# Tuning a minibinder against a Thoeris anti-defense 2-like protein

The target is a Thoeris anti-defense 2-like domain-containing protein from Caudoviricetes.

Target sequence: METTEVRTLSFSEVLNGLKAGRKYQRRGWAGKGLYVQLHGSLPAVSLEGETKYIDKFFVIVNGERVNTWVPSVSDLLAEDWIEVL

Starting minibinder: SLDEEIFDVWKEIMRDGGADDPEIRREMRELRREMLRMLKAAGYVPEGYELPSSEDGSAQFLMLMLIIDDEELRRKYLAKLRKIREKKRRRRG

A model of the two together, with the target as the first chain:
């Protein structure tokens, strides 16, 4: 049965979109407002005030909170991914 | 593409009970240790970098290998994954 609202994706498709800066979530996350994203460079300030940059990494976003994304094997095998616009 | 092939082989290893198979988990851990040494030697991660020991460490390492822009290392990773896939196929087939 075809849904008319949202197209689900495998993680292979999600990976390509993440590299292009797009945002994605598991279908069950939609009610919670969670999504994952690839971040580029972020500034980090040391205790001595030196600014360094963190290389590319994946994050999970929850409202105003951004944390490193720790994917599970089940996340990567899932086929219920959807794009967050 | 190389990324898609790496992911497809990894997925075949981990699906159908593979993620919970002690032998596969052990072989995937050894693969990650071997690749981590190469990443350190090439300067992509610091010498003190340690992989998470969680059961999801394989997924985390896959994501690391897919964002590092080094075709030679990714091909070595793929070759190692293919060996594990062959061992899984023989044991389950």
């Amino acid at each position: 049965m075809e849904t008319t609202e949202v197209r689900t994706l495998s993680f292979s498709e999600v990976l390509n979109g993440l590299k292009a800066g797009r945002k994605y979530q598991r279908r069950g996350w939609a009610g919670k407002g969670l999504y994952v994203q690839l971040h580029g460079s972020l500034p980090a300030v040391s205790l001595e005030g030196e600014t360094k940059y963190i290389d590319k990494f994946f994050v999970i976003v929850n409202g105003e909170r951004v944390n490193t994304w720790v994917p599970s094997v089940s996340d990567l095998l899932a086929e219920d991914w959807i794009e967050v616009l | 593409s190389l990324d898609e092939e790496i992911f497809d082989v990894w997925k075949e290893i981990m699906r159908d009970g593979g993620a919970d198979d002690p032998e596969i988990r052990r072989e995937m851990r050894e693969l990650r240790r071997e690749m981590l040494r190469m990443l350190k030697a090439a300067g992509y991660v610091p010498e003190g970098y340690e992989l998470p020991s969680s059961e999801d460490g394989s997924a985390q390492f896959l994501m690391l290998m897919l964002i590092i822009d080094d075709e030679e290392l990714r091909r070595k990773y793929l070759a190692k994954l293919r060996k594990i896939r062959e061992k899984k196929r023989r044991r389950r087939g």

Every structure here is computed, and every effect reflects a prediction model's assessment of the interface rather than a measurement.

## The edge near target Lys19

The first candidate has tryptophan in place of Arg74, a residue on binder helix 4 that sits near the similarly charged target Lys19. It is predicted to bind about as well as the starting design, which remains the current lead. Trp74 finds no consistent partner on the target, and the repulsion it removes is probably minor.

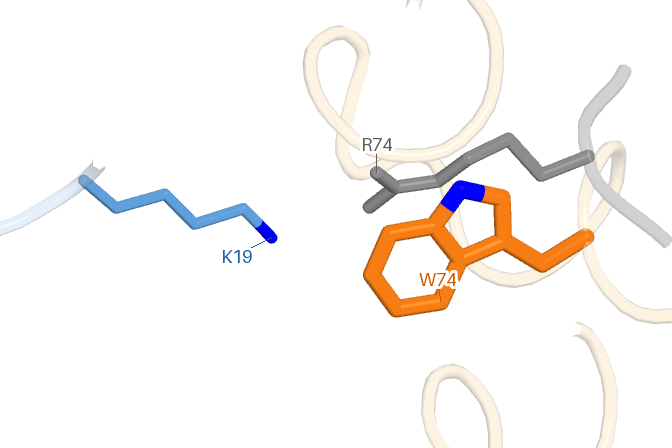
Tryptophan in place of binder Arg74 near target Lys19, with the old side chain gray, the new one orange and target residues blue. Dashes in these pictures mark polar contacts in a single prediction; the text follows the consensus of the predictions, so the two can differ.

## Facing the target's Val70 to Val73 stretch

Next comes tyrosine in place of Asp56 on binder helix 3. The aspartate rests against target Ser72 and hydrogen bonds to the backbone of target Val73. This candidate is expected to be a weaker binder. The model cannot place it reliably, so there are no new contacts to read, but a large ring is unlikely to reproduce that close backbone bond.

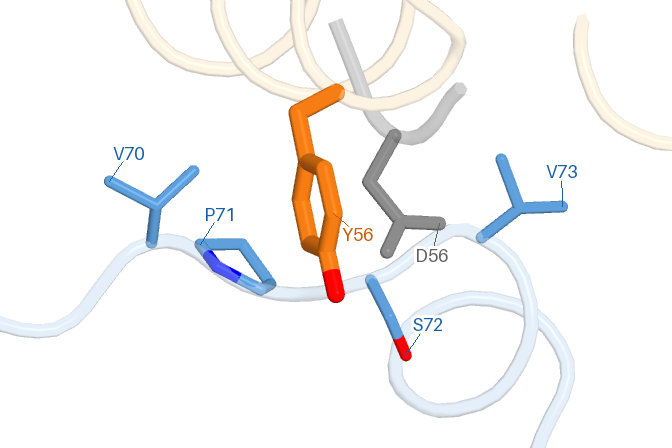
Tyrosine in place of binder Asp56, with target Val70, Pro71, Ser72 and Val73.

Three binder swaps arrive together: alanine in place of Asp3 and isoleucine in place of Met14 on helix 1, and phenylalanine in place of Gln60 on helix 3. Asp3 forms a salt bridge with target Lys19, Met14 touches target Val73, and Gln60 lies against target Val70 and Pro71. By the model, the combination is less likely to bind. Its docking is uncertain, and although losing the salt bridge may contribute, no single swap can be blamed.

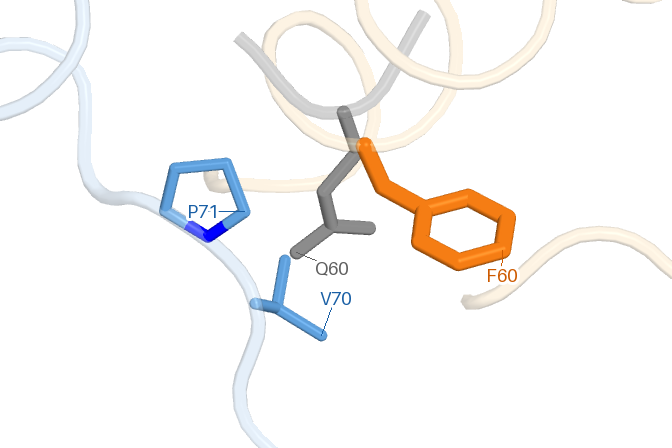
Phenylalanine in place of binder Gln60, with target Val70 and Pro71.

Aspartate in place of binder Gln60 changes only that neighbor of target Val70 and Pro71. The design is predicted to bind worse, and no dependable complex emerges. A shorter side chain may fall short of the loop while putting a charge beside nonpolar groups.

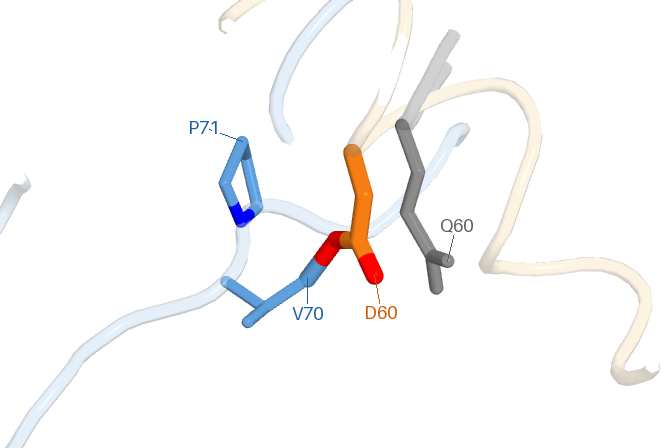
Aspartate in place of binder Gln60, beside target Val70 and Pro71.

Valine in place of binder Gln60 offers the same two target residues a nonpolar partner. This candidate is also expected to be a weaker binder, with its position unresolved. Since a short charged residue and a short hydrophobic one both lose ground, glutamine's reach may matter, as may its greater tendency to form a helix.

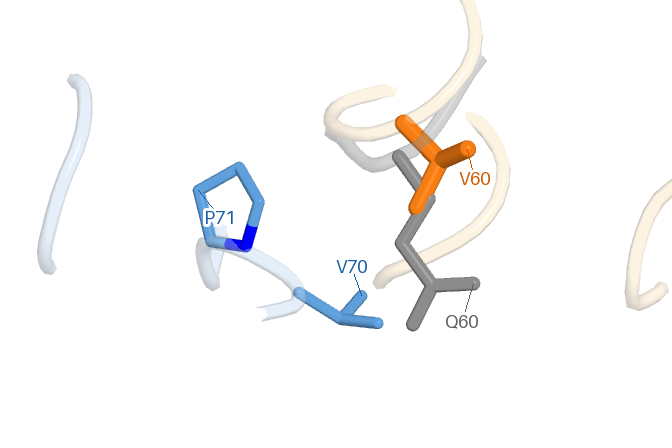
Valine in place of binder Gln60, beside target Val70 and Pro71.

One position earlier on binder helix 3, a candidate has leucine in place of Ala59, whose methyl group nestles among target Pro71, Val73 and Leu76. The model makes it less likely to bind. It has no well-defined binding mode, and a plausible reading is that leucine overfills the space.

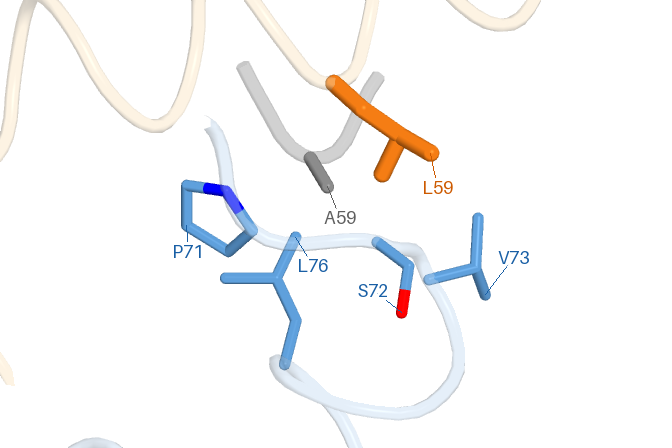
Leucine in place of binder Ala59, with target Pro71, Ser72, Val73 and Leu76.

Valine in place of binder Ala59 puts a side chain of intermediate size against target Pro71, Val73 and Leu76. It is predicted to bind worse than the current lead, and again cannot be placed with confidence. Both results suggest that the helix comes too close to the target here for much more than a methyl group.

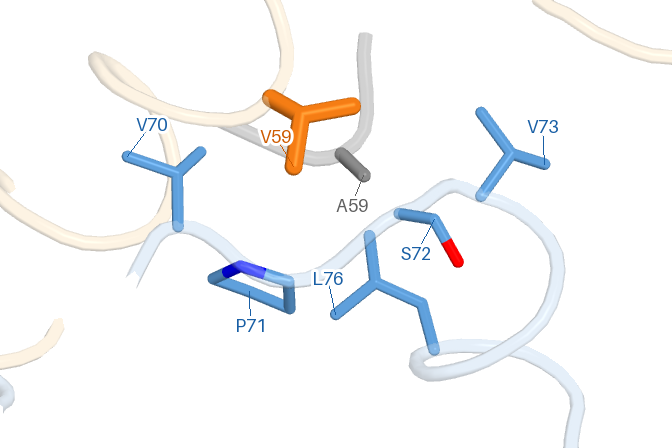
Valine in place of binder Ala59, with target Val70 through Val73 and Leu76.

Serine in place of binder Asp56 revisits the contact with target Ser72 and the hydrogen bond to the target's Val73 backbone. A weaker binder is expected, and the modelled arrangement is unreliable. With small serine and large tyrosine both disfavored, size alone is a poor explanation. The carboxylate, a good acceptor for backbone amides, may be what counts.

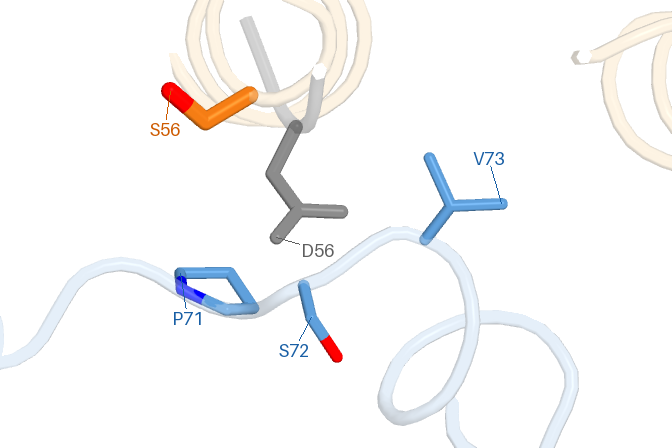
Serine in place of binder Asp56, with target Pro71, Ser72 and Val73.

## Along the target helix from Phe11 to Lys19

Still working from the starting design, this candidate has isoleucine in place of Phe7 on binder helix 1, where the ring contacts target Phe11, Ser12 and Leu76. It is predicted to bind better and becomes the current lead. Ile7 sits against target Ser12 and Leu15, and binder Arg74 no longer lies close to target Lys19. A smaller aliphatic side chain may let the binder and target helices settle together more comfortably.

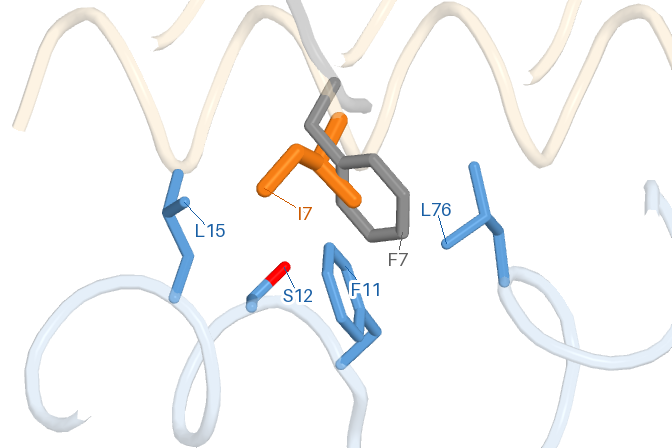
Isoleucine in place of binder Phe7, with target Phe11, Ser12, Leu15 and Leu76.

The next candidate pairs valine in place of Glu4 on binder helix 1 with phenylalanine in place of Leu66 on helix 3. In the current lead, Glu4 hydrogen bonds to target Asn16, while Leu66 touches target Leu15 and makes a backbone hydrogen bond to target Lys19. The result is expected to be a stronger binder, so both swaps carry forward.

Val4 only grazes target Ser12 and Asn16, and Phe66 lies against target Leu15. Elsewhere, binder Ile7 reaches target Phe11, binder Lys11 hydrogen bonds to target Ser12, and binder Ile67 meets target Phe57. The interface seems to seat more snugly, though the credit cannot be divided between the swaps.

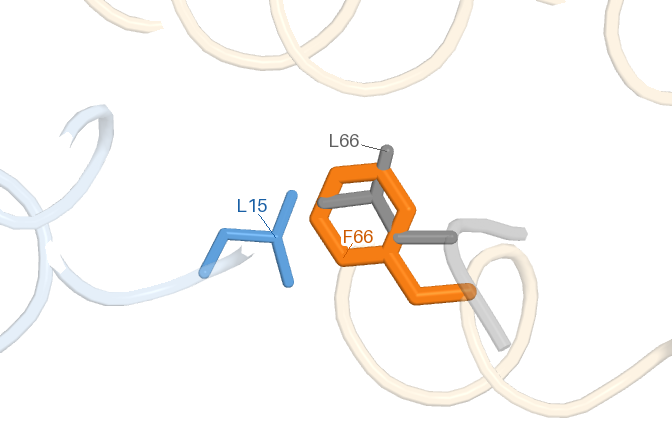
Phenylalanine in place of binder Leu66, with target Leu15.

Glutamate in place of binder Asp3 lengthens the salt bridge partner of target Lys19 by one methylene. By the model, this candidate is less likely to bind. The bridge survives, but binder Lys11 loses its bond to target Ser12, and binder Ala59 parts from target Val73 and Leu76. Accommodating the longer side chain may nudge the whole binder out of position.

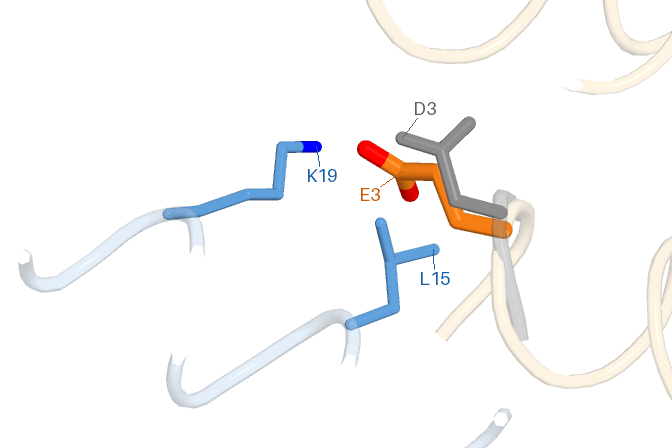
Glutamate in place of binder Asp3, with target Leu15 and Lys19.

Another candidate gives the binder valine in place of Ile7, tyrosine in place of Asp56 and leucine in place of Met63. Ile7 contacts target Phe11, Ser12 and Leu15, and Asp56 now just brushes target Pro71, Ser72 and Val73. Met63, on helix 3, reaches among target Phe11, Phe58, Pro71 and Leu76. The design is predicted to bind far worse, and no trustworthy complex is found. Tyr56 is already disfavored alone in the starting design, but the other swaps could add to the loss by disturbing hydrophobic packing.

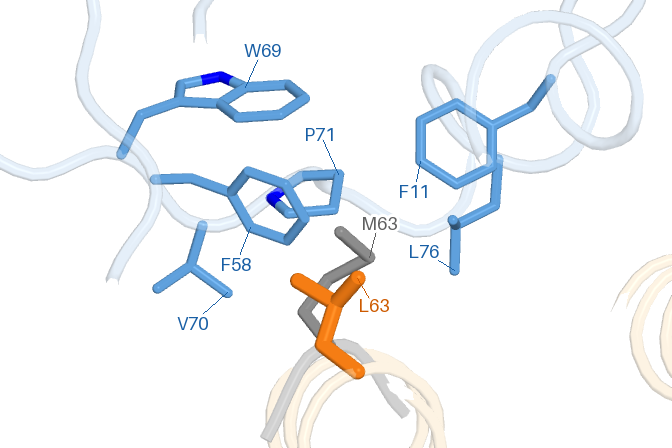
Leucine in place of binder Met63, with target Phe11, Phe58, Trp69, Val70, Pro71 and Leu76.

Leucine in place of binder Ile7 moves a branch point in the side chain facing target Phe11, Ser12 and Leu15. This candidate is more likely to bind, by the model, and takes over as the current lead. Leu7 touches the same residues, so the contacts do not explain the gain. A subtly better fit or leucine's stronger helix preference could be responsible.

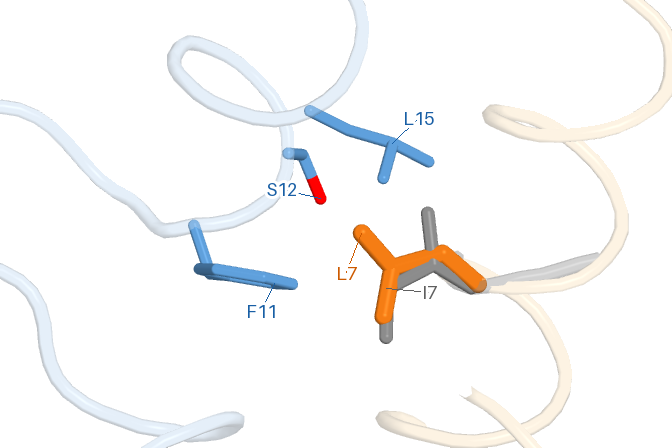
Leucine in place of binder Ile7, with target Phe11, Ser12 and Leu15.

Methionine in place of binder Phe66 exchanges the ring lying on target Leu15 for a flexible chain. The candidate is expected to be a much weaker binder. Met66 still touches target Leu15 and even restores the backbone hydrogen bond to target Lys19, so the contacts alone do not account for the drop. A broad, rigid ring probably covers this surface better, which also fits the earlier gain when phenylalanine replaces leucine alongside another swap.

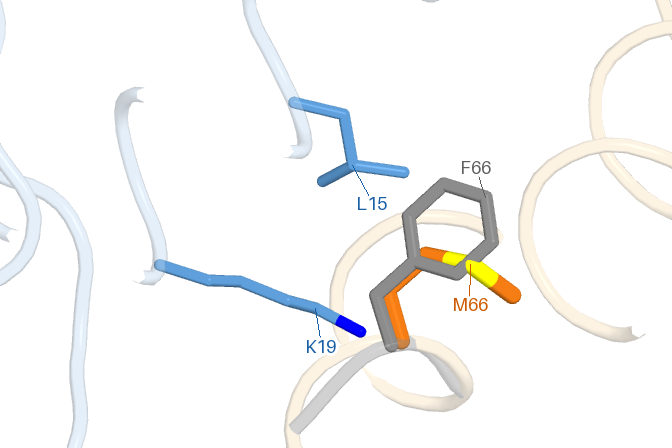
Methionine in place of binder Phe66, with target Leu15 and Lys19.

## Around target Phe58 and Leu76

Here the binder takes glutamate in place of Asp3, leucine in place of Phe61 and alanine in place of Ile67. Asp3 pairs with target Lys19. On helix 3, Phe61 has no lasting contact with the target, and Ile67 leans on target Phe58. This candidate is predicted to bind far worse.

Glu3 keeps the salt bridge, but neither Leu61 nor Ala67 steadily engages the target. Binder Leu7 also loses target Leu15, and binder Ala59 loses target Ser72 and Leu76. That distant loosening resembles the effect of Glu3 alone, although any of the swaps may contribute.

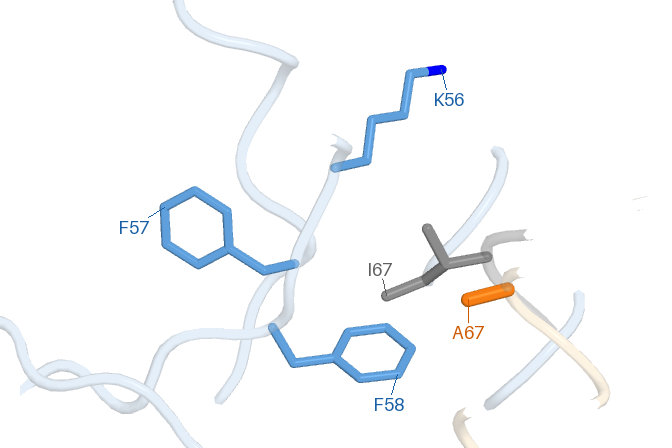
Alanine in place of binder Ile67, with target Lys56, Phe57 and Phe58.

A related candidate again has glutamate in place of Asp3 and alanine in place of Ile67, the binder's partners for target Lys19 and Phe58. It adds leucine in place of Ile84, a helix 4 residue with no regular target partner. The model makes it less likely to bind than the current lead.

The salt bridge persists, while Ala67 and Leu84 make no stable contact. Binder Leu7 loses target Leu15, binder Ala59 loses target Leu76, and binder Met63 loses target Phe11. Ala59 loses packing in every candidate carrying Glu3, which makes that swap a reasonable suspect.

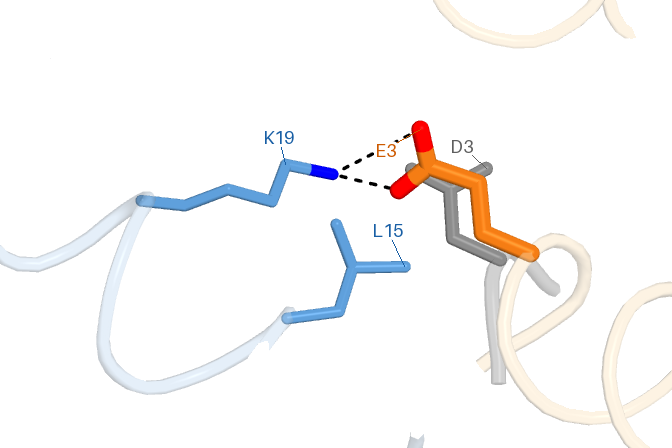
Glutamate in place of binder Asp3, beside target Leu15 and Lys19.

The next binder combination is leucine in place of Ile6 on helix 1, glutamate in place of Arg26 on helix 2, and alanine in place of Ile67. Of the old residues, only Ile67 consistently touches the target, at Phe58. This candidate is expected to be a stronger binder and becomes the current lead, with all three swaps kept.

Leu6 and Glu26 make no steady contact with the target. Ala67 now reaches target Phe58, and binder Phe66 gains packing against target Lys19 and Phe58. A smaller neighbor may give the Phe66 ring room to settle when Asp3 is retained, but indirect effects from the other two swaps cannot be excluded.

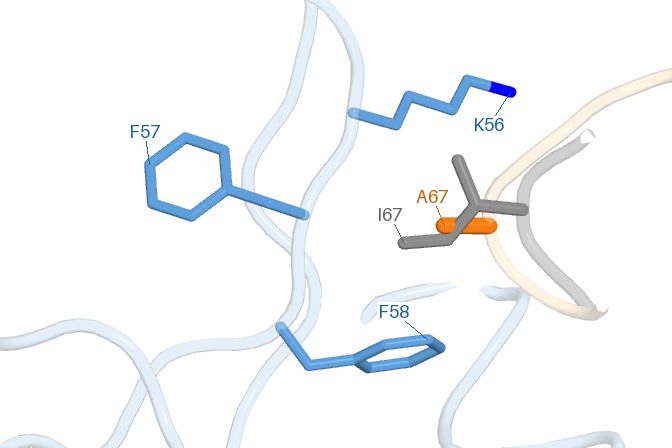
Alanine in place of binder Ile67, beside target Lys56, Phe57 and Phe58.

Another candidate gives the binder alanine in place of Trp10, valine in place of Lys11 and phenylalanine in place of Met63. On helix 1, Trp10 covers target Val73 and Leu76, while Lys11 hydrogen bonds to target Ser12 and touches target Leu77. Met63 sits among target Phe11, Phe58, Trp69, Pro71 and Leu76. By the model, this design is far less likely to bind, and its placement is too uncertain to interpret. Removing a large ring, losing a hydrogen bond donor and crowding the methionine site are all plausible causes.

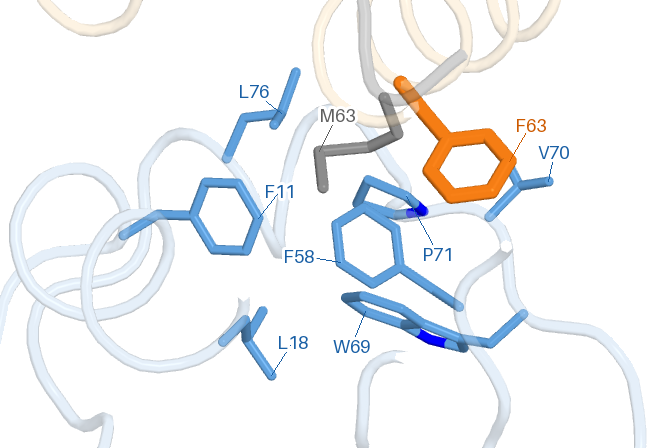
Phenylalanine in place of binder Met63, with target Phe11, Leu18, Phe58, Trp69, Val70, Pro71 and Leu76.

## The whole interface

The best design overall carries Val4, Leu6, Leu7, Glu26, Phe66 and Ala67. It is predicted to bind far better than the starting design, and its interface is modelled with confidence.

Final sequence: SLDVELLDVWKEIMRDGGADDPEIREEMRELRREMLRMLKAAGYVPEGYELPSSEDGSAQFLMLMFAIDDEELRRKYLAKLRKIREKKRRRRG

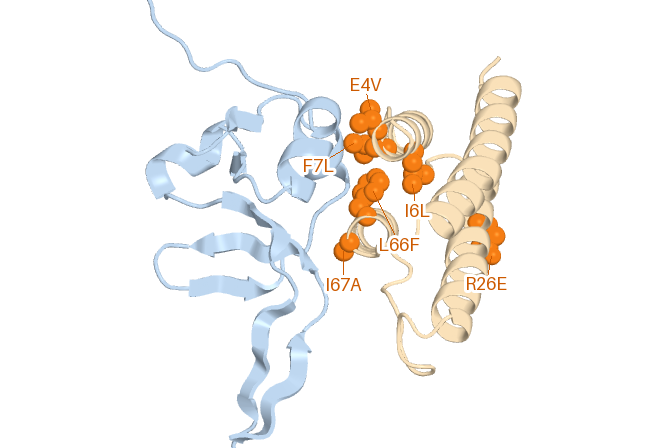
The final complex, with the target pale blue, the binder pale orange and side chains that differ from the start as orange spheres.

The predictions favor a binder whose helices 1 and 3 cover the target's hydrophobic surface with closely fitted side chains. Against target Phe11, Ser12 and Leu15, binder position 7 prefers an aliphatic residue, with leucine ahead of isoleucine and isoleucine ahead of phenylalanine. Position 66 prefers phenylalanine to methionine against target Leu15. Binder Met63 fills the central site, while Trp10, Lys11 and Met14 cover target Val73, Leu76 and Leu77. These four binder residues look worth keeping, though they are changed only in combinations. Alanine can serve at binder position 67, depending on the accompanying swaps.

Along target Val70 to Val73, the model favors the binder's original residues: Asp56 for its backbone hydrogen bond, a tiny Ala59 and a long, neutral Gln60. At the rim it favors binder Asp3 opposite target Lys19. The final model also has binder Asp8 and Lys11 hydrogen bonding to target Ser12, and binder Asp69 pairing with target Lys56, though the roles of Asp8 and Asp69 are untested.

The predictions argue against adding bulk at binder position 59, shortening Gln60, removing the carboxylate at 56, or lengthening Asp3 to glutamate, even though its salt bridge survives.